# A minibinder against a DUF2513 domain-containing protein

The target, a DUF2513 domain-containing protein from Coriobacteriia (possibly one domain of it): MTRDYDTMRTVLAIVAANDGPTSYGDFISVRDEAALKRELARLEADGLIESTIEFQDGSGICLGGEISGLTPEGREFFRLIENDRVWALVSRTLDSAGIDVSYPLLKEVSEEIVKRYVIGFIPDM

The starting minibinder, 67 residues long: MSSEEKFIIEMAEELSEELKKYSKSGDPDGLRKVFVQMLAMFAFVQNTELGELLKERIKYFYKIINQ

Structure prediction before any mutation:
Amino acid sequence: MTRDYDTMRTVLAIVAANDGPTSYGDFISVRDEAALKRELARLEADGLIESTIEFQDGSGICLGGEISGLTPEGREFFRLIENDRVWALVSRTLDSAGIDVSYPLLKEVSEEIVKRYVIGFIPDM
Amino acid sequence: MSSEEKFIIEMAEELSEELKKYSKSGDPDGLRKVFVQMLAMFAFVQNTELGELLKERIKYFYKIINQ
């Protein structure tokens, strides 16, 4: 299943906004629960969030746990994409291209788009 | 043709040349960098005729790097 970029960003945004741990219930606004669970697992595997949230095999019921916060890498990435205009460019680009990219490539694309959007003439040096 | 469109076409041609170079030499870091540049350029020309051409190249390049 291709990454759901809007769900991914919504998870990062919710975690970033909390001054403490984030519980599974804090994601009630995310309507596609299957996408939420996939993106939570992907964000943890990519090293962007610190999570102990677990789900029961089969039923998918949340067994508890929490997200303690964004990792340093996760906070760095969220700073790139937290601007709504930047995020629209990044997400539309990947959706329009119809490709699925790994997190390292996603970060590099986001960095390049930010350079071009915010400053326009960032030297490659 | 506007100067903006001419600039974008020239960049796309240069990226195509770099793609050929890195594919021939077997430089995966170079290929990745070209791919990133194509996606970043596509971000700003979506819904244009040039954007459709870039999308076709992006799909082609994606296929190559996933072989």

The site comprises two helical stretches of the target, Leu89 to Ala97 and Leu105 to Tyr117, and the loop between them, which carries Ile99, Asp100 and Val101. The binder initially meets it mainly through helix 2. Every residue numbered above 67 belongs to the target, and all substitutions are in the binder.

Nothing here was tested at the bench: structures and effects on binding are all model predictions. Each variant is made from, and compared with, the best design so far, called the parent.

## The central face of helix 2

The first variant combines Phe35Leu, Val36Arg and Ile58Phe. Binder Phe35 rests against target Ile99 and Leu105, Val36 meets Glu108, Val109 and Glu112, and Ile58 grazes Ala97 and Ile99. The variant is predicted to be strongly affinity-lowering. No reliable binding arrangement emerges, so contacts cannot explain the loss, although a long arginine may fit poorly in valine's place.

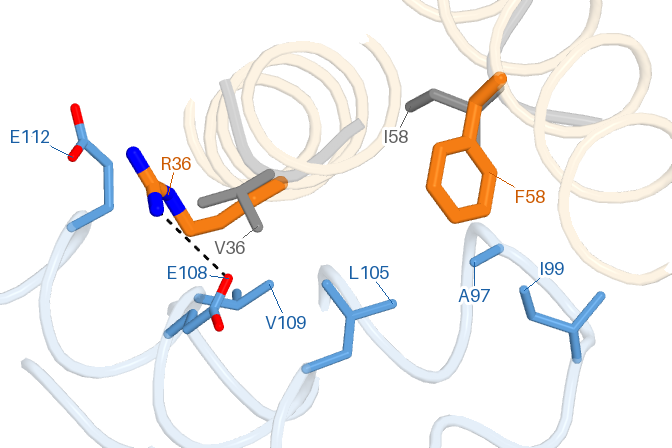
Val36Arg and Ile58Phe near target Ile99, Val109 and Glu112, with old side chains gray, new ones orange and target residues blue. Dashes in these pictures mark polar contacts in a single prediction; only those that persist from model to model count as bonds in the text.

Next come Arg32Asn, Ala43Ile and Phe44Leu. Arg32 forms a salt bridge with target Glu108, Ala43 touches Thr93 and Ile113, and Phe44 covers Leu89, Ile113, Arg116 and Tyr117. Per the model, binding moves sharply downward. The binder cannot be placed with confidence; the missing charge and crowding at position 43 are both plausible causes.

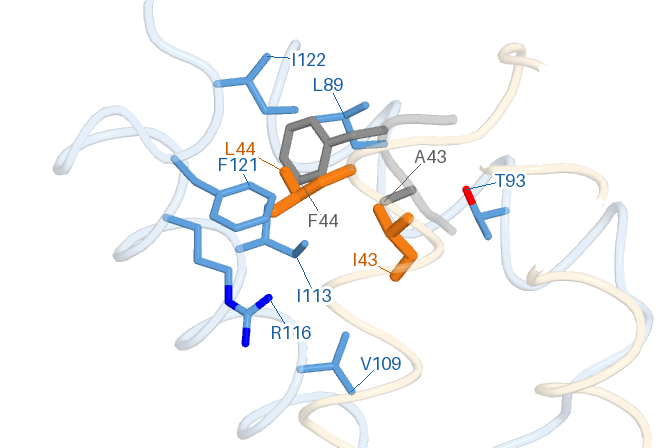
Phe44Leu and Ala43Ile beside target Leu89, Thr93, Ile113 and Arg116.

Phe35Asp and Ala43Leu replace the ring against target Ile99 and Leu105 and the methyl against Thr93 and Ile113. Checked in silico, the pair looks like a major downgrade. Again the complex is uncertain. Burying a carboxylate among hydrocarbons is costly, and leucine may overfill alanine's space.

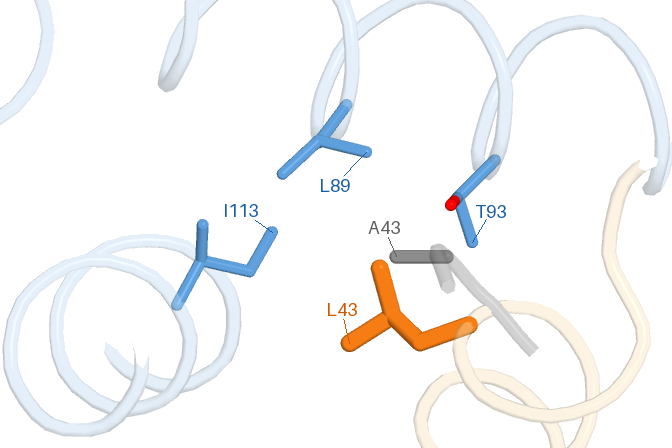
Ala43Leu beside target Leu89, Thr93 and Ile113.

Gln37Lys and Leu39Phe alter a glutamine that hydrogen-bonds to target Glu112 and Arg116 and a leucine that touches Ile99 and Val109. The variant is predicted to be affinity-enhancing and becomes the parent. Phe39 keeps leucine's partners and also reaches Thr93, Leu94 and Ile113, suggesting that the ring fills vacant space between the target helices. Lys37 pairs with Glu112, though near the like charges of Lys115 and Arg116. Binder Phe7 and Met11 also gain contact with Arg116. Either substitution, or both, could supply the benefit.

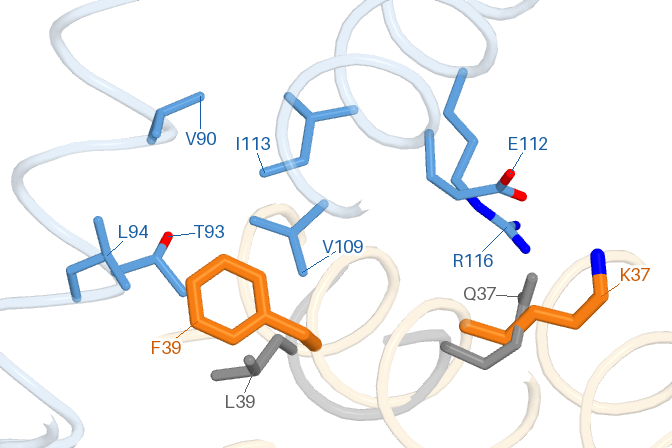
Leu39Phe and Gln37Lys among target Thr93, Leu94, Val109, Glu112 and Ile113.

Val36Glu, made alone, changes the side chain lying against target Glu108, Val109 and Glu112. Modelled binding falls steeply relative to the parent. There is no dependable structure to inspect, but the new acid would lose hydrophobic contact with Val109 and face repulsion from the neighboring glutamates.

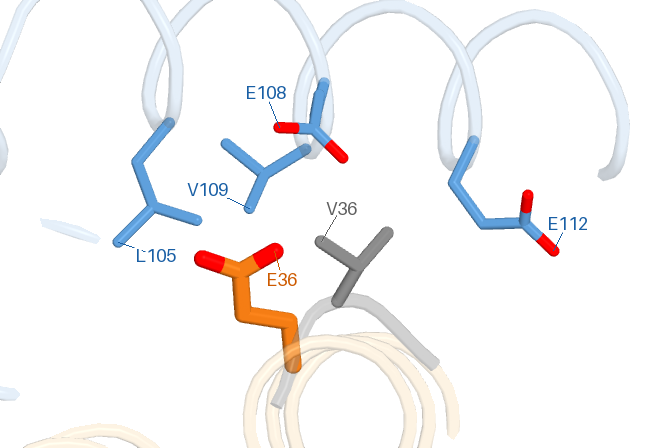
Val36Glu laid onto the parent's pose, near target Glu108, Val109 and Glu112.

## Helix 2 and its neighbors

Another variant carries Glu14Met, Phe39Tyr and Phe44Tyr. Glu14 pairs with target Arg116 while lying near Glu112, Phe39 sits between the target helices, and Phe44 covers the patch around Ile113 and Tyr117. In silico, this looks like a downgrade. Met14 makes no lasting contact, and Lys37 loses its salt bridge. Tyr39 hydrogen-bonds to the backbone of Leu94 but leaves Ile113, while Tyr44 bonds to the backbones of Ile113 and Tyr117. The new hydrogen bonds may not repay the lost ion pairs and the burial of hydroxyl groups.

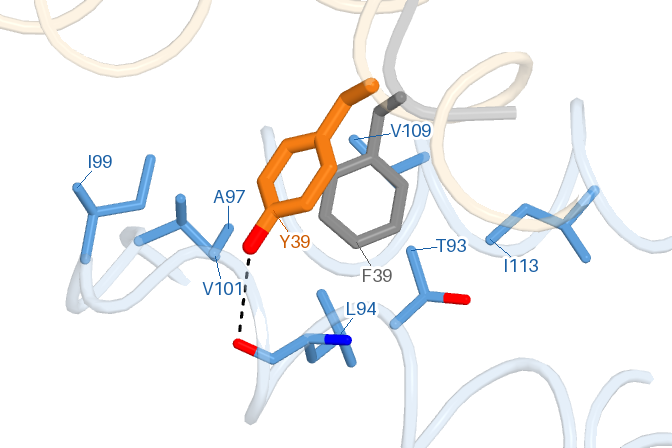
Phe39Tyr among target Thr93, Leu94, Ile99, Val109 and Ile113.

Ala40Arg, Phe44Ile and Gln46Asp change an alanine touching target Glu112, the ring over Leu89 and Tyr117, and a glutamine hydrogen-bonded to Thr93. The combination is predicted to lower affinity greatly. Arg40 forms a salt bridge with Glu112, close to positive Lys115, and Asp46 forms one with Arg92. However, Ile44 retains only Arg116, and binder Phe7 and Met11 lose their contacts. Exposed salt bridges compete with water and probably cannot offset these losses.

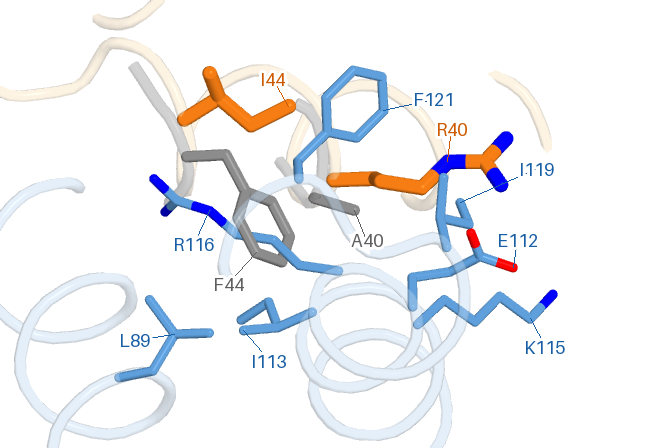
Ala40Arg and Phe44Ile near target Glu112, Lys115 and Arg116.

Phe39Pro and Lys55Glu replace the ring between the target helices and a lysine that just brushes Ser96 and Ala97. Per the model, binding moves far downward, and no trustworthy complex is found. Proline is the likelier cause, since it removes the ring and interrupts the backbone hydrogen bonding of helix 2.

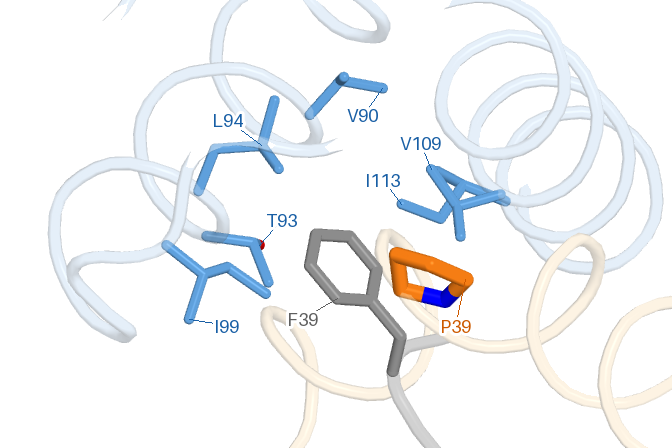
Phe39Pro laid onto the parent's pose, near target Leu94, Ile99, Val109 and Ile113.

Met11Glu, Arg32Thr and Lys37Leu come together. Met11 leans on target Arg116, Arg32 touches Leu105 and pairs with Glu108, and Lys37 pairs with Glu112. The computed result is a severe downgrade. The binder shifts: Glu11 and Glu18 pair with Arg116, but Thr32 and Leu37 make only nonpolar contacts, and Phe35 leaves Leu105. Losing the positive charges that face the target's glutamates may have loosened the original placement.

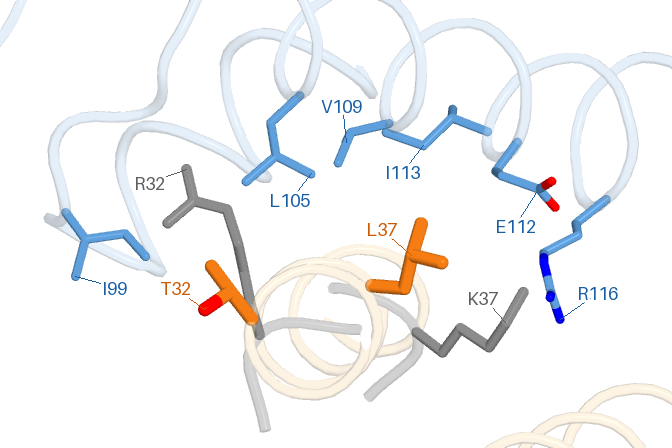
Lys37Leu and Arg32Thr near target Leu105 and Glu112, with the parent laid onto the new pose.

## Contacts around the target loop and Arg116

Phe44Leu, Lys55Pro and Tyr62His alter the ring beside target Ile113 and Tyr117, the lysine skimming Ser96, and a tyrosine that spans Ile99 to Val101, touches Leu105 and hydrogen-bonds to the Asp100 backbone. The variant is predicted to be affinity-lowering. Leu44 exchanges Ile113 and Tyr117 for Phe121, Pro55 touches Ser96, and His62 lacks the hydrogen bond. Binder Phe7 and Met11 also disengage. Proline may strain helix 3, but the individual effects cannot be separated.

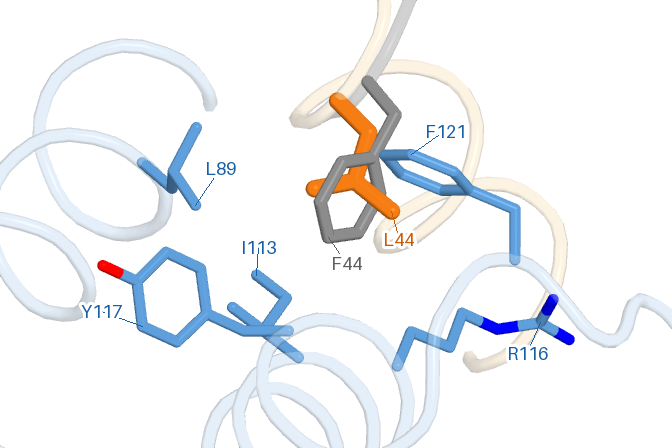
Phe44Leu among target Leu89, Ile113, Arg116, Tyr117 and Phe121.

Phe35Asn, Val36Ile and Gln46Gly affect the ring against target Ile99, Leu105 and Val109, the valine between Glu108 and Glu112, and the hydrogen bond to Thr93. Modelled binding drops far below the parent's, with no credible placement of the binder. A polar amide probably suits the hydrophobic surroundings of position 35 poorly, though the other substitutions may contribute.

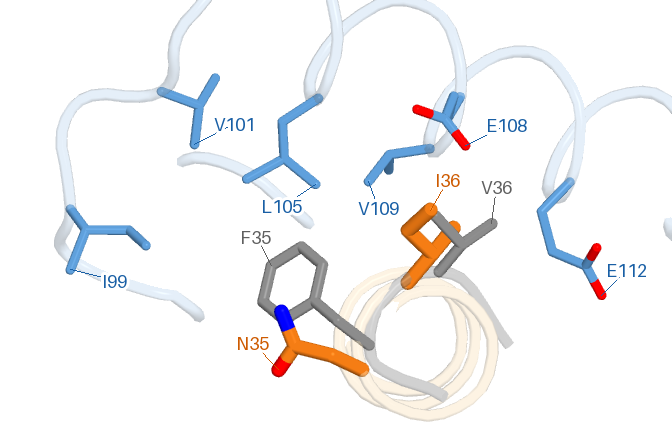
Val36Ile and Phe35Asn near target Ile99, Leu105, Val109 and Glu112.

Glu14Gln and Phe35Leu change the acid paired with target Arg116 and, again, the ring against Ile99, Leu105 and Val109. Checked in silico, they look like a downgrade. Gln14 has no persistent partner, and Leu35 only grazes Leu105. Binder Ile8 and Phe44 gain Phe121, while Phe7 and Met11 lose their contacts. Leucine seems too small to span this patch, although the lost salt bridge may also matter.

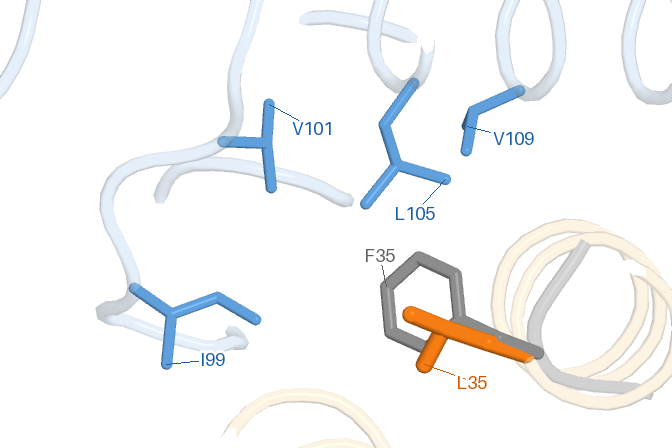
Phe35Leu beside target Ile99, Val101, Leu105 and Val109.

In the next variant, Phe7Thr, Phe42Ser and Ala43Thr are combined. Phe7 lies against target Arg116 and Gly120, Phe42 against Thr93 and Ser96, and Ala43 against Thr93 and Ile113. The predicted loss of affinity is large. Thr7 and Ser42 scarcely reach the target, Thr43 adds Leu89, and Lys37 loses its salt bridge. Removing both rings probably sacrifices more buried surface than Thr43 recovers.

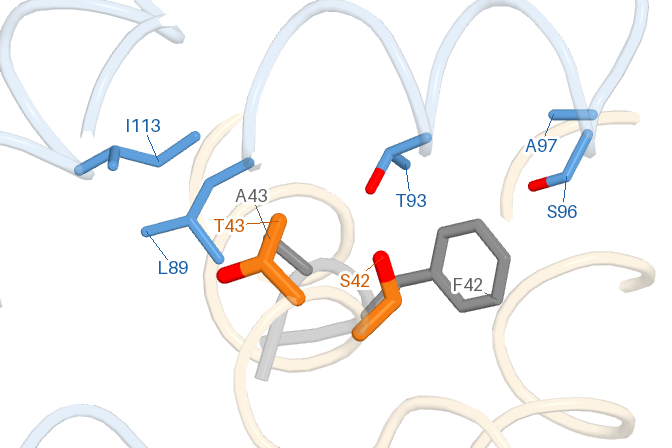
Ala43Thr and Phe42Ser near target Leu89, Thr93, Ser96 and Ile113.

Tyr62His now appears alone, replacing the tyrosine that lies along the target loop and reaches Leu105. Per the model, binding moves upward, and this variant becomes the parent. His62 keeps the Ile99 contact and the hydrogen bond to the Asp100 backbone but gives up the rest. The contacts do not explain the gain; perhaps the smaller ring fits more comfortably. The earlier loss with His62 therefore probably arose from its companion substitutions.

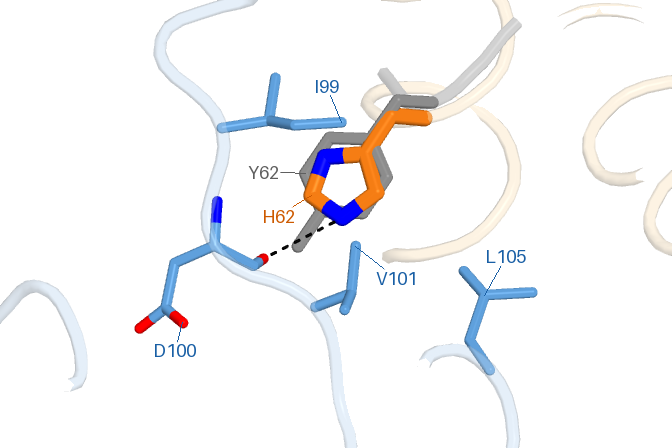
Tyr62His beside target Ile99, Asp100, Val101 and Leu105.

## The rim and center of the interface

Phe7Arg, Phe44Met and Lys59Gln follow. In the current parent, Phe7 touches target Arg116, Phe44 touches Leu89 and Arg116, and Lys59 lies just within reach of Ala97 and Ile99. Computationally, this looks like an upgrade, and all three are carried forward. Arg7 and Met44 hold no stable contact, and binder Met11 and Glu14 lose Arg116. Meanwhile, Gln59 hydrogen-bonds to the backbone of Ala97, Lys55 bonds to that of Ser96, and Phe35 gains Val101. Closer engagement around the target loop may outweigh the losses.

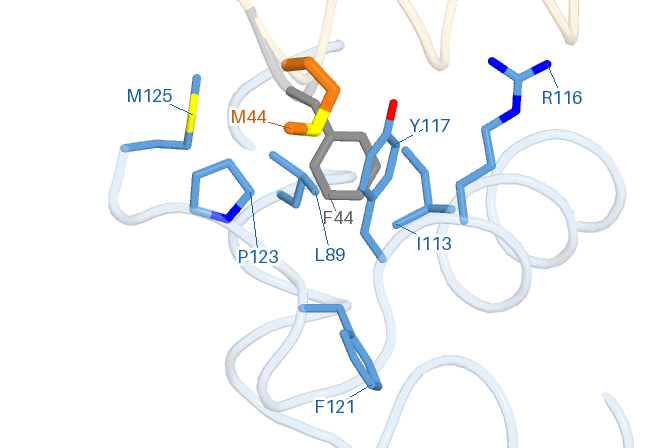
Phe44Met near target Leu89, Ile113, Arg116 and Tyr117.

Met1Leu, Met11Glu and Met41Val replace two methionines with no lasting target contact and one, Met41, that brushes Arg116. The variant is predicted to be affinity-enhancing and becomes the parent. Leu1 stays unengaged and Val41 peripheral, but Glu11 forms a salt bridge with Arg116. Binder Phe39 also reaches Val90, and the Ala40 backbone hydrogen-bonds to Tyr117. The ion pair plausibly helps, though it is not isolated. It also formed in the variant that lost Arg32 and Lys37, so its value may depend on the surrounding interface.

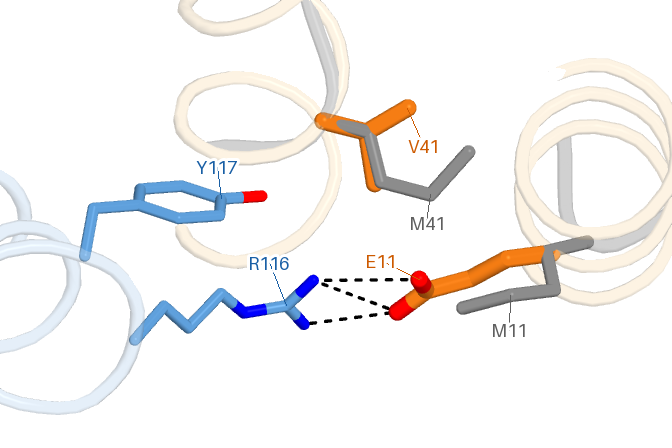
Met11Glu and Met41Val beside target Arg116 and Tyr117.

Gln46Leu replaces a glutamine that touches target Arg92 and hydrogen-bonds to Thr93 and Ser96. Modelled binding moves neither clearly up nor down, and the parent is retained. Leu46 rests against Arg92 and Thr93, while binder Lys55 loses its bond to Ser96. Nonpolar contact apparently makes up for the lost hydrogen bonds.

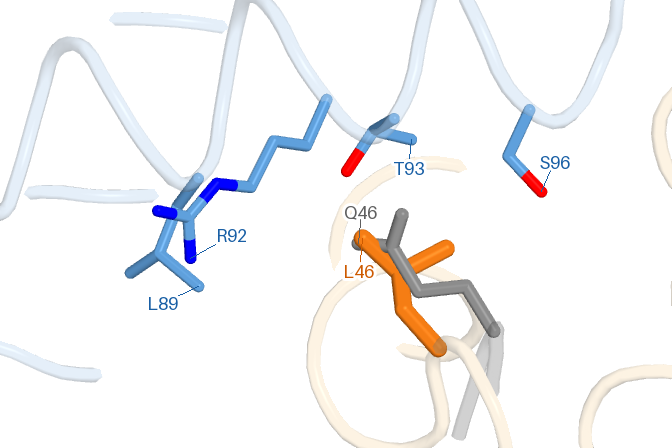
Gln46Leu beside target Arg92, Thr93 and Ser96.

Phe39Val shrinks the side chain that now meets target Val90, Thr93, Leu94, Ile99, Val109 and Ile113. Checked in silico, it looks like a downgrade, so Phe39 stays. Val39 reaches only Val109, and small contact gains by binder Ala43 and Ile58 apparently do not compensate. This single substitution supports the inference that filling the pocket matters.

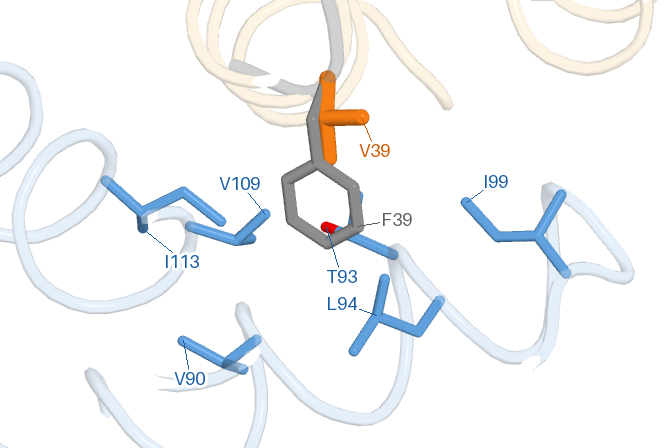
Phe39Val among target Val90, Leu94, Ile99, Val109 and Ile113.

## What this target wants

The best design carries Met1Leu, Phe7Arg, Met11Glu, Gln37Lys, Leu39Phe, Met41Val, Phe44Met, Lys59Gln and Tyr62His. It is predicted to bind far better than the starting design, with a confidently modelled interface.

Its sequence: LSSEEKRIIEEAEELSEELKKYSKSGDPDGLRKVFVKMFAVFAMVQNTELGELLKERIQYFHKIINQ

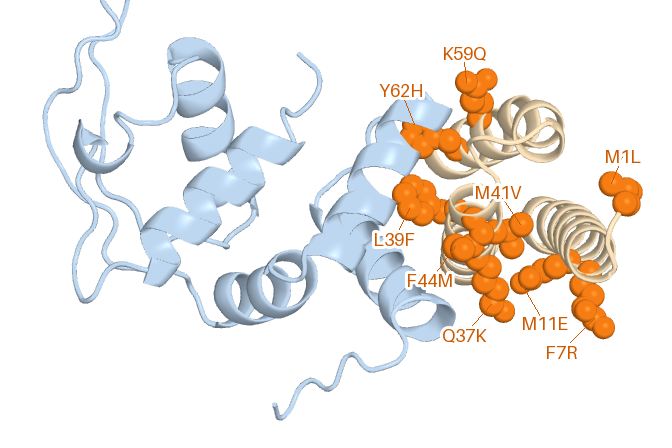
The final complex, with the target pale blue, the binder pale orange and side chains that differ from the start as orange spheres.

The predictions favor a hydrophobic center on binder helix 2: phenylalanine at 39 between the target helices, phenylalanine at 35 against Ile99 and Leu105, and compact valine at 36 against Val109. They also support keeping Phe42 over Thr93 and Ser96 and a small alanine at 43. Only positions 36 and 39 in this group were changed alone, so the other preferences are less certain.

Around that center, the predictions favor complementary charges, with binder Arg32 facing target Glu108 and Glu11 facing Arg116. They also favor hydrogen bonds from helix 3 to the target backbone, made by Lys55, Gln59 and His62. Position 46 accepts glutamine or leucine, and position 44 need not be aromatic, since methionine serves there against Tyr117.

The predictions argue against an acid at 36, smaller or polar side chains at 35 and 39, bulk at 43, proline within the helices, and trading central hydrophobic contacts for salt bridges at the edge.